Substitutions in a nanobody against Death-on-curing protein

The starting design is a nanobody (VHH) that sits against helices and nearby loops of its target, the Death-on-curing protein from Hyphomicrobiales. All structures and outcomes here come from computation, and none is a laboratory measurement.

Target: MSEPVWINVPLATDIHSEQLALFGGPAGLRDRALLESALARAPNKYVYGETDLAALAAAYAFGLARNHPFIDGNKRAAFGCMIVFLGLNDIDFDVEPAMAAAAILALAAGEVDEDGLTRWIRDNWPKGAAS

Starting design: QVQLVESGGGMVQPGGSLRLSCAASGFDFQYRVMSWVRRAPGKGPEWVSDISPSGGRTYYADSVKGRFTISRDNAKNTLYLQMNSLKPEDTALYYCVKELFTRRGSYDSWGQGTQVTVSS

In silico complex, binder last:
């Protein structure tokens, strides 16, 4: 298994900007160090043996939702980075918008933890994609 | 400023081939799903093909499957469409399109298009 393609700060910022363009909210990065920390979570897990793409995608969503690095749109950026990470690694993860919104809200409310989000991603894994 | 510039269109006879190119700038091409969409005279837009950021996954409309091949060169920020066994119904203005990050089939930016005409 080859090393995943990771999300960097410029890409996360582009994803966040697209979410603001679609859904509104003030622009801006509150804390770059919190963004860098959130984005480092998945590669760090990989270095310590995590190879499950669903778990690595959940790490992006959890890190961004917890760290709140942007002025606004952190939950949407969390979901966006999760989806884009999977797509960069050839998993076409495509769920209904209402289902995505519910998952983002549950994560933000603490109703689902990172492992729960990993299971949710796997439960919605695209048919025919590599396990 | 996002720019998508298509080229390679022209007139060909049925059964002929063309290779379309799209030069991209103003965004990080390697991270985007890219698409070809066409508009035949008097018709609405029709999705033709798309390709994942890595180029590893490609998808085609049934009407072009087996005849068209989408590809990309991320080092050159260029998208391609190889069109073989062309038919009169392939006559259209062909657009290079950048998809949204999180919504497949939703298009963020369009080129100006390149005309493909297939006739005797």
């Amino acid at each position: 298994m080859s090393e995943p393609v990771w999300i960097n700060v410029p890409l996360a910022t582009d994803i966040h900007s697209e979410q603001l363009a679609l859904f509104g909210g003030p622009a801006g990065l509150r804390d770059r160090a919190l963004l860098e920390s959130a984005l480092a979570r998945a590669p760090n897990k990989y270095v310590y043996g995590e190879t499950d793409l669903a778990a690595l995608a959940a790490a992006y969503a959890f890190g961004l939702a917890r760290n709140h690095p942007f002025i606004d749109g952190n939950k949407r950026a969390a979901f966006g980075c999760m989806i884009v990470f999977l797509g960069l690694n050839d998993i076409d993860f495509d769920v209904e918008p209402a289902m995505a919104a519910a998952a983002i809200l549950a994560l933000a409310a603490g109703e689902v933890d990172e492992d729960g989000l990993t299971r949710w991603i796997r439960d919605n894994w695209p048919k025919g994609a590599a396990s | 400023q996002v720019q998508l510039v298509e080229s390679g269109g022209g007139m060909v006879q049925p059964g002929g081939s063309l290779r379309l190119s799209c030069a991209a700038s103003g965004f990080d091409f390697q991270y985007r799903v890219m698409s070809w969409v066409r508009r035949a005279p008097g018709k609405g837009p029709e999705w033709v093909s798309d390709i994942s950021p890595s180029g590893g996954r490609t998808y085609y409309a049934d009407s072009v499957k087996g005849r068209f091949t989408i590809s990309r060169d991320n080092a050159k920020n260029t998208l391609y469409l190889q069109m073989n066994s062309l038919k009169p119904e392939d006559t259209a203005l062909y657009y290079c399109v950048k998809e949204l990050f999180t919504r497949r089939g939703s298009y963020d930016s369009w080129g100006q298009g390149t005309q493909v005409t297939v006739s005797s």

Residues are numbered sequentially along each chain. The binder's CDR3 lays L100, F101 and T102 along the target helix running from L11 to L22. In CDR1, Y31 covers target L11 and L88, while CDR2 faces target L88, D90 and D92. Each mutant is made from, and compared with, the template, meaning the best design so far.

1. Binder F101 rests against target L11, D14, I15, E18 and V84. What does F101L do? Prediction: predicted binding is improved, and this mutant becomes the template. Leucine keeps L11, D14, I15 and a backbone hydrogen bond to E18, while binder T102 gains hydrogen bonds to E18. The smaller hydrophobic side chain may let the loop settle better against the helix.

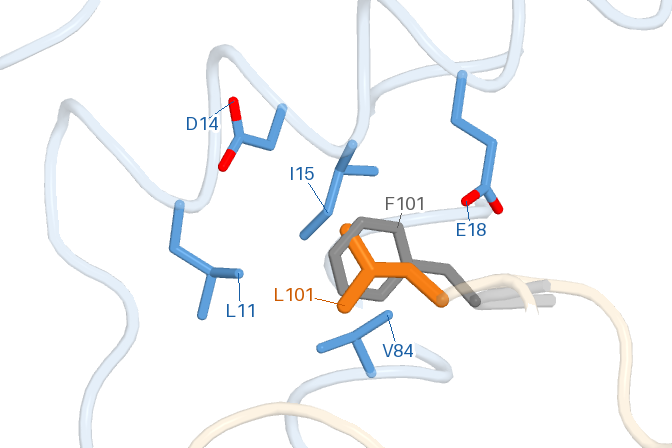
F101L beside target L11, D14, I15, E18 and V84, with the old side chain gray, the new one orange and target residues blue. Only one of the repeated predictions is pictured each time, with dashes for its possible hydrogen bonds; a bond that most other predictions lack is treated as absent in the text.

2. Binder P53 touches target L88, and L101 lies on target L11, D14 and I15. What follows from P53S with L101F? Prediction: modelled binding is greatly reduced. S53 only grazes the target, F101 resumes its earlier contacts, and binder T102 loses a hydrogen bond to E18 while gaining I83. Restoring phenylalanine probably explains part of the drop, and losing proline's packing may add to it.

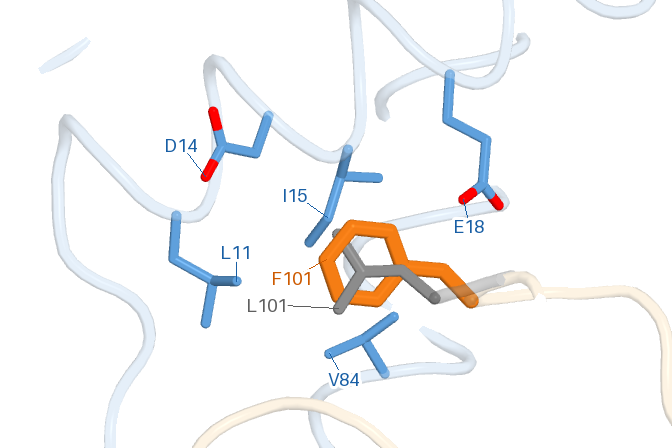
L101F among target L11, D14, I15, E18 and V84.

3. Binder Y31 covers target L11 and L88, and R32 forms a salt bridge with target E18. How does Y31F with R32L fare? Prediction: the pair reduces predicted binding. F31 keeps both leucines, but L32 makes no lasting contact. The missing salt bridge or the missing hydroxyl could be responsible.

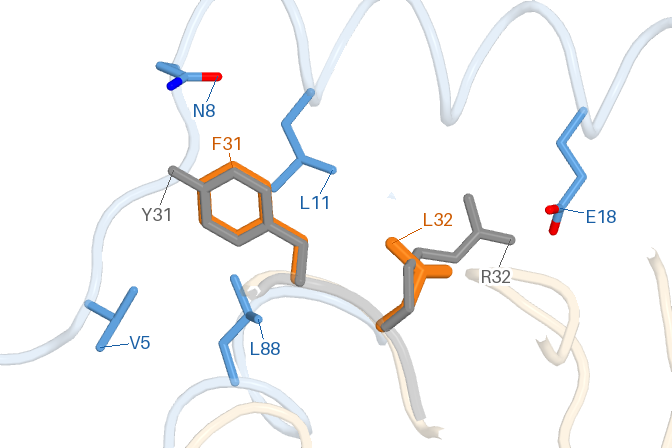
Y31F and R32L near target N8, L11, E18 and L88.

4. Binder S52 just brushes target D90, and S106 has no stable partner. What about S52R with S106E? Prediction: computed binding is improved, and both substitutions enter the template. R52 forms a salt bridge with target D92, binder T102 picks up I83, and E106 remains unengaged. A long, positive side chain reaching the acidic loop is a plausible reason, though neither substitution is tested alone.

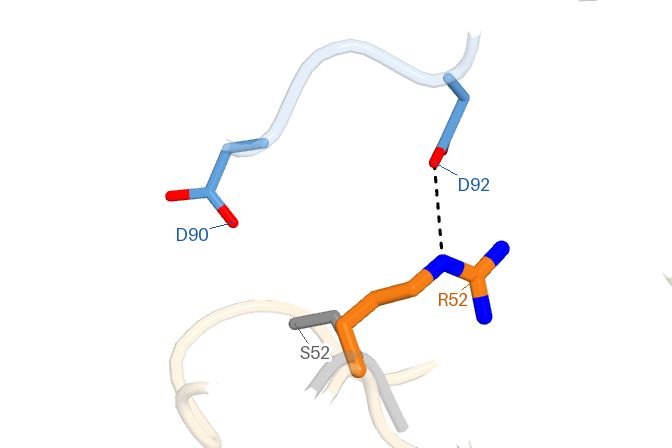
S52R beside target D90 and D92.

5. Binder P53 meets target L88, and L101 meets target L11, D14 and I15. What happens with P53Y and L101W? Prediction: predicted binding is sharply reduced. Y53 touches target V5 and L88. W101 hydrogen-bonds to D14 and reaches V84 but leaves L11, and binder R32 gains a salt bridge to D14. The added contacts do not explain the drop, though the bulky rings may fit awkwardly.

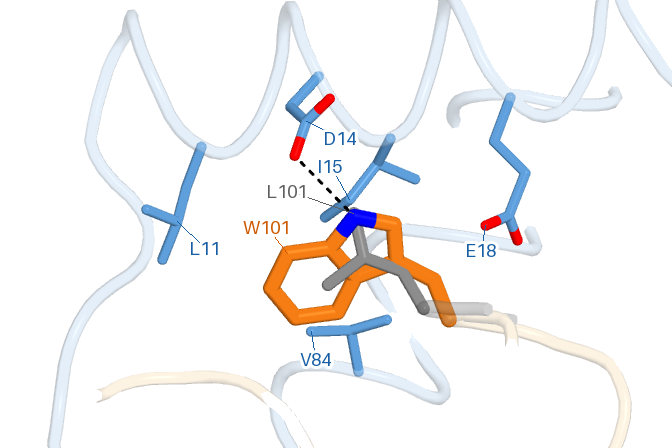
L101W with target L11, D14, I15, E18 and V84.

6. In this template, binder Y31 hydrogen-bonds to target N8 as well as covering L11 and L88. What is the effect of Y31S? Prediction: expected binding is reduced. Serine retains only L11, and the salt bridge from binder R32 to target E18 disappears. A ring is probably needed to span both leucines.

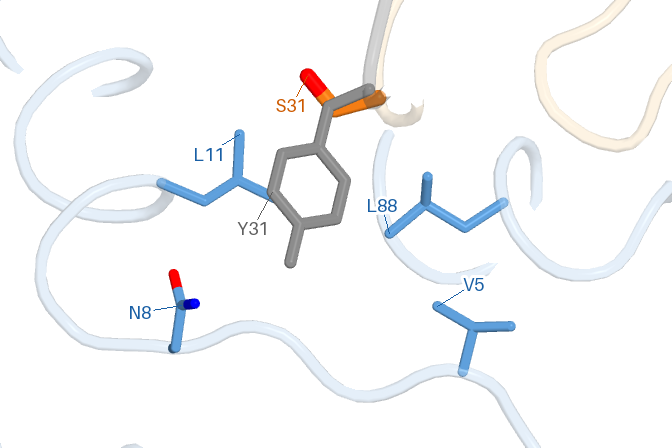
Y31S near target V5, N8, L11 and L88.

7. Binder R52 pairs with target D92, and S54 lightly touches target D90. How do R52K and S54R act together? Prediction: they reduce modelled binding. K52 keeps the salt bridge and R54 reaches target V5, so the contacts offer no clear explanation.

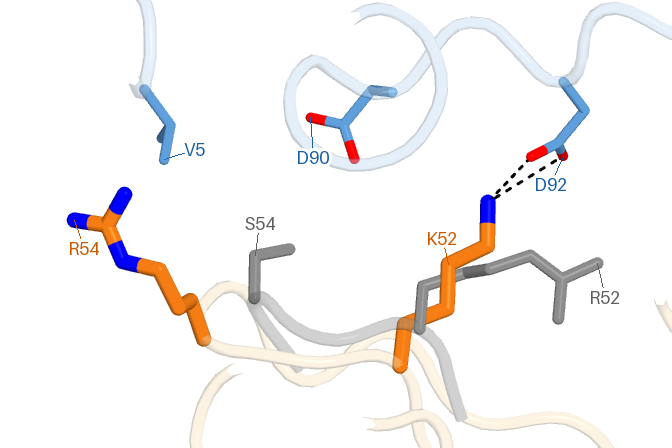
R52K and S54R with target V5, D90 and D92.

8. Binder L101 lies on target L11, D14 and I15, while T102 hydrogen-bonds to target E18 and Q19 and touches G80 and I83. What comes of L101I with T102D? Prediction: predicted binding is greatly reduced. The nanobody can no longer be placed reliably on the target. Aspartate may be repelled by E18, and isoleucine's branching near the backbone may disturb the loop.

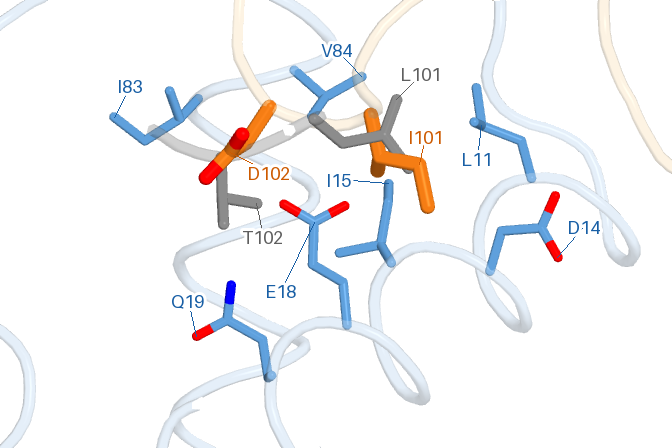
L101I and T102D with target L11, I15, E18, Q19 and I83.

9. Binder R57 lies against target D90, hydrogen-bonds to its backbone and pairs with D92, while D108 sits near the similarly charged target E18. What do R57K and D108R change? Prediction: computed binding is reduced. K57 keeps D90 but loses D92, and R108 finds no steady partner. Other CDR3 residues gain packing, but T102 loses I83 and its hydrogen bonds to E18. These losses may outweigh any relief from charge repulsion.

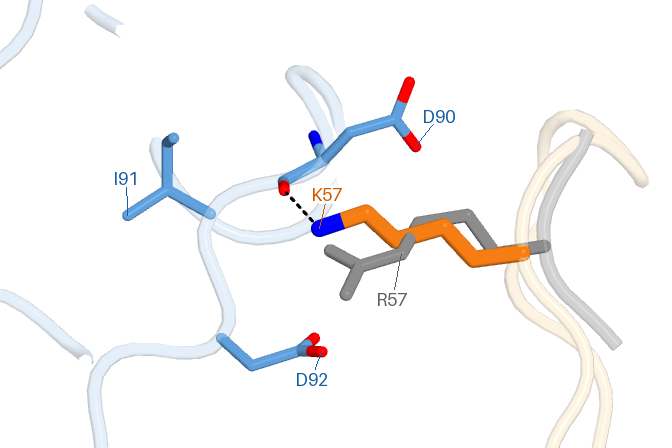
R57K beside target D90, I91 and D92.

10. Binder R52 forms a salt bridge with target D92, and P53 rests on target L88. What results from R52T with P53F? Prediction: this combination strongly reduces predicted binding. T52 loses the salt bridge and only skims D90, while F53 contacts G87 and L88. Losing the charge, the rigid proline or both could account for it.

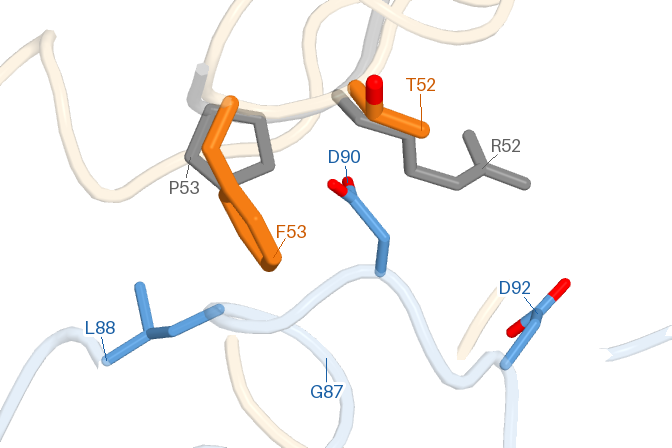
R52T and P53F with target G87, L88, D90 and D92.

11. Binder R103 leans on target L22, and R52 engages target D92. How does R52S with R103G compare? Prediction: modelled binding is much reduced. S52 scarcely reaches D90, G103 has no lasting contact, and binder T102 loses I83. Shortening both side chains probably removes support in separate parts of the site, and glycine may also loosen CDR3.

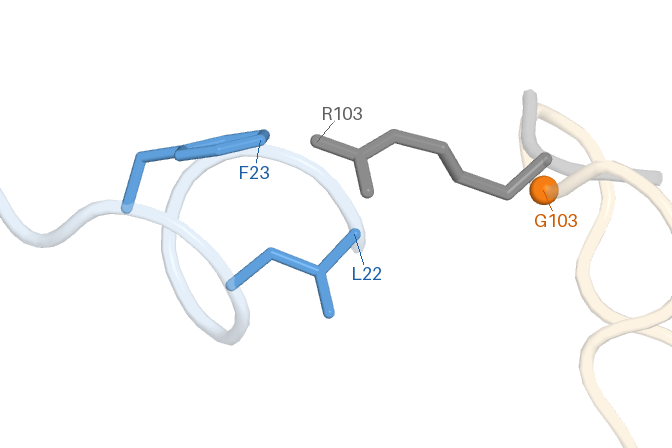
R103G near target L22 and F23.

12. Binder L101 contacts target L11, D14 and I15. What does the similarly sized but polar L101N do? Prediction: predicted binding is reduced. Asparagine hydrogen-bonds to D14 and E18 and keeps I15 but loses L11, while binder R32 gains a salt bridge to D14. Polar groups must shed water to form such bonds, which may leave too little gain to replace leucine's hydrophobic packing.

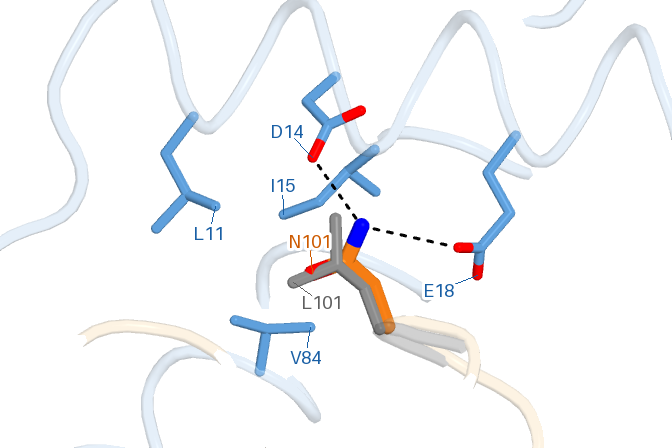
L101N amid target L11, D14, I15, E18 and V84.

13. Binder R32 pairs with target E18, and R57 engages target D90 and D92. What happens with R32Y and R57L? Prediction: expected binding is improved, making this the new template. Y32 only grazes D14, L57 rests on D90, and binder R52 adds packing against D92, while T102 loses I83. Both replaced arginines give up salt bridges, so the contacts do not readily explain the gain. Less crowding of positive charge around R52 is one possibility.

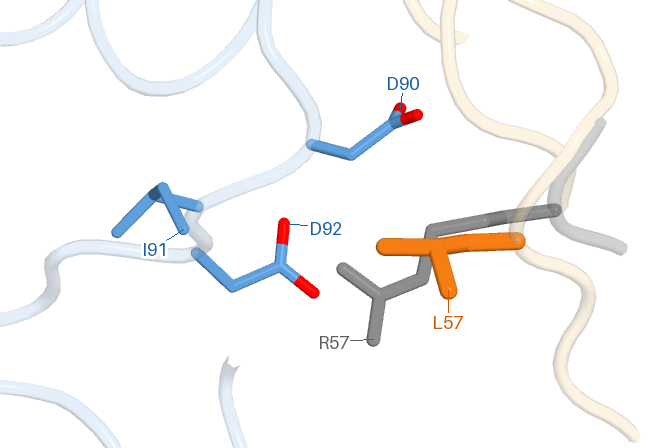
R57L beside target D90, I91 and D92.

14. Binder L100 lies against target E18 and L22, and L101 against target L11, D14 and I15. What is the effect of L100K with L101Y? Prediction: predicted binding is severely reduced. No dependable arrangement of the complex emerges. Putting a charge and a large ring in place of the leucines may spoil the fit along the helix.

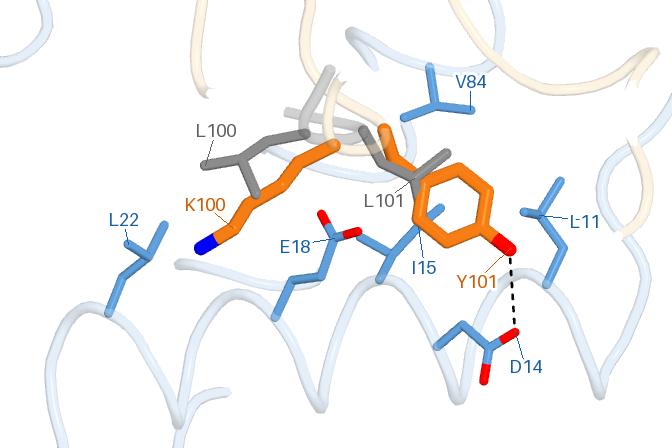
L100K and L101Y with target L11, D14, I15, E18 and L22.

15. Binder R52 lies against target D92 and pairs with its charge, and R103 touches target L22. What follows from R52K with R103Y? Prediction: computed binding is greatly reduced. Y103 contacts L22 and F23, but K52 hardly reaches D92, and binder Y59 loses its hydrogen bond to that residue. A looser hold on the acidic loop seems a likely cause, though Y103 may also contribute.

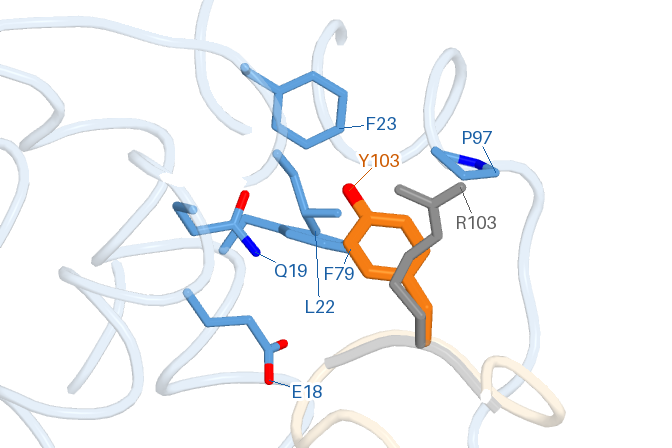
R103Y near target E18, Q19, L22, F23 and F79.

The best design is mutant 13, which carries R32Y, S52R, R57L, F101L and S106E. Its predicted binding is greatly improved over the starting design, and its interface is modelled with confidence.

Final design: QVQLVESGGGMVQPGGSLRLSCAASGFDFQYYVMSWVRRAPGKGPEWVSDIRPSGGLTYYADSVKGRFTISRDNAKNTLYLQMNSLKPEDTALYYCVKELLTRRGEYDSWGQGTQVTVSS

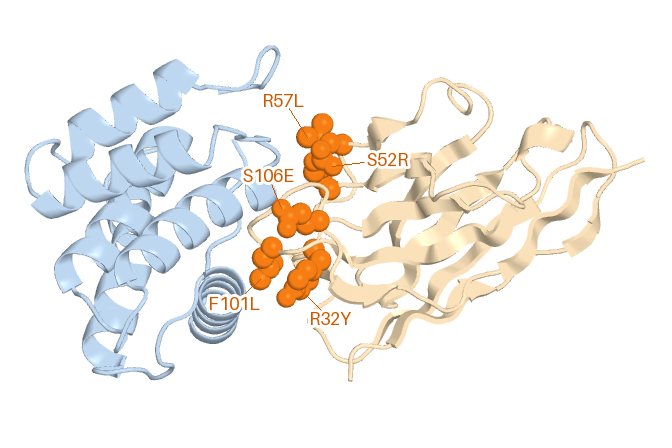
The whole final complex, with the target pale blue, the binder pale orange and side chains that differ from the start as orange spheres.

Against this target, the predictions favor a CDR3 that lies closely along the helix. The clearest preference is leucine at binder position 101, against target L11 and I15, where it outperforms both phenylalanine and asparagine. Beside it, the favored design keeps L100 and R103 on target L22, and a small, neutral T102 hydrogen-bonding to target E18 and Q19. In CDR1, the ring of Y31 is preferred to serine across target L11 and L88.

In CDR2, the predictions favor arginine at 52, joining Y59 on target D92, and proline at 53 against target L88, although both positions change only alongside other substitutions. Salt bridges from binder positions 32 and 57 are dispensable when tyrosine and leucine replace them together. The predictions argue against large rings or asparagine at 101 and, less separably, against charges at 100 or 102 and replacing R52 or P53. Extra contacts alone are no assurance of better predicted binding.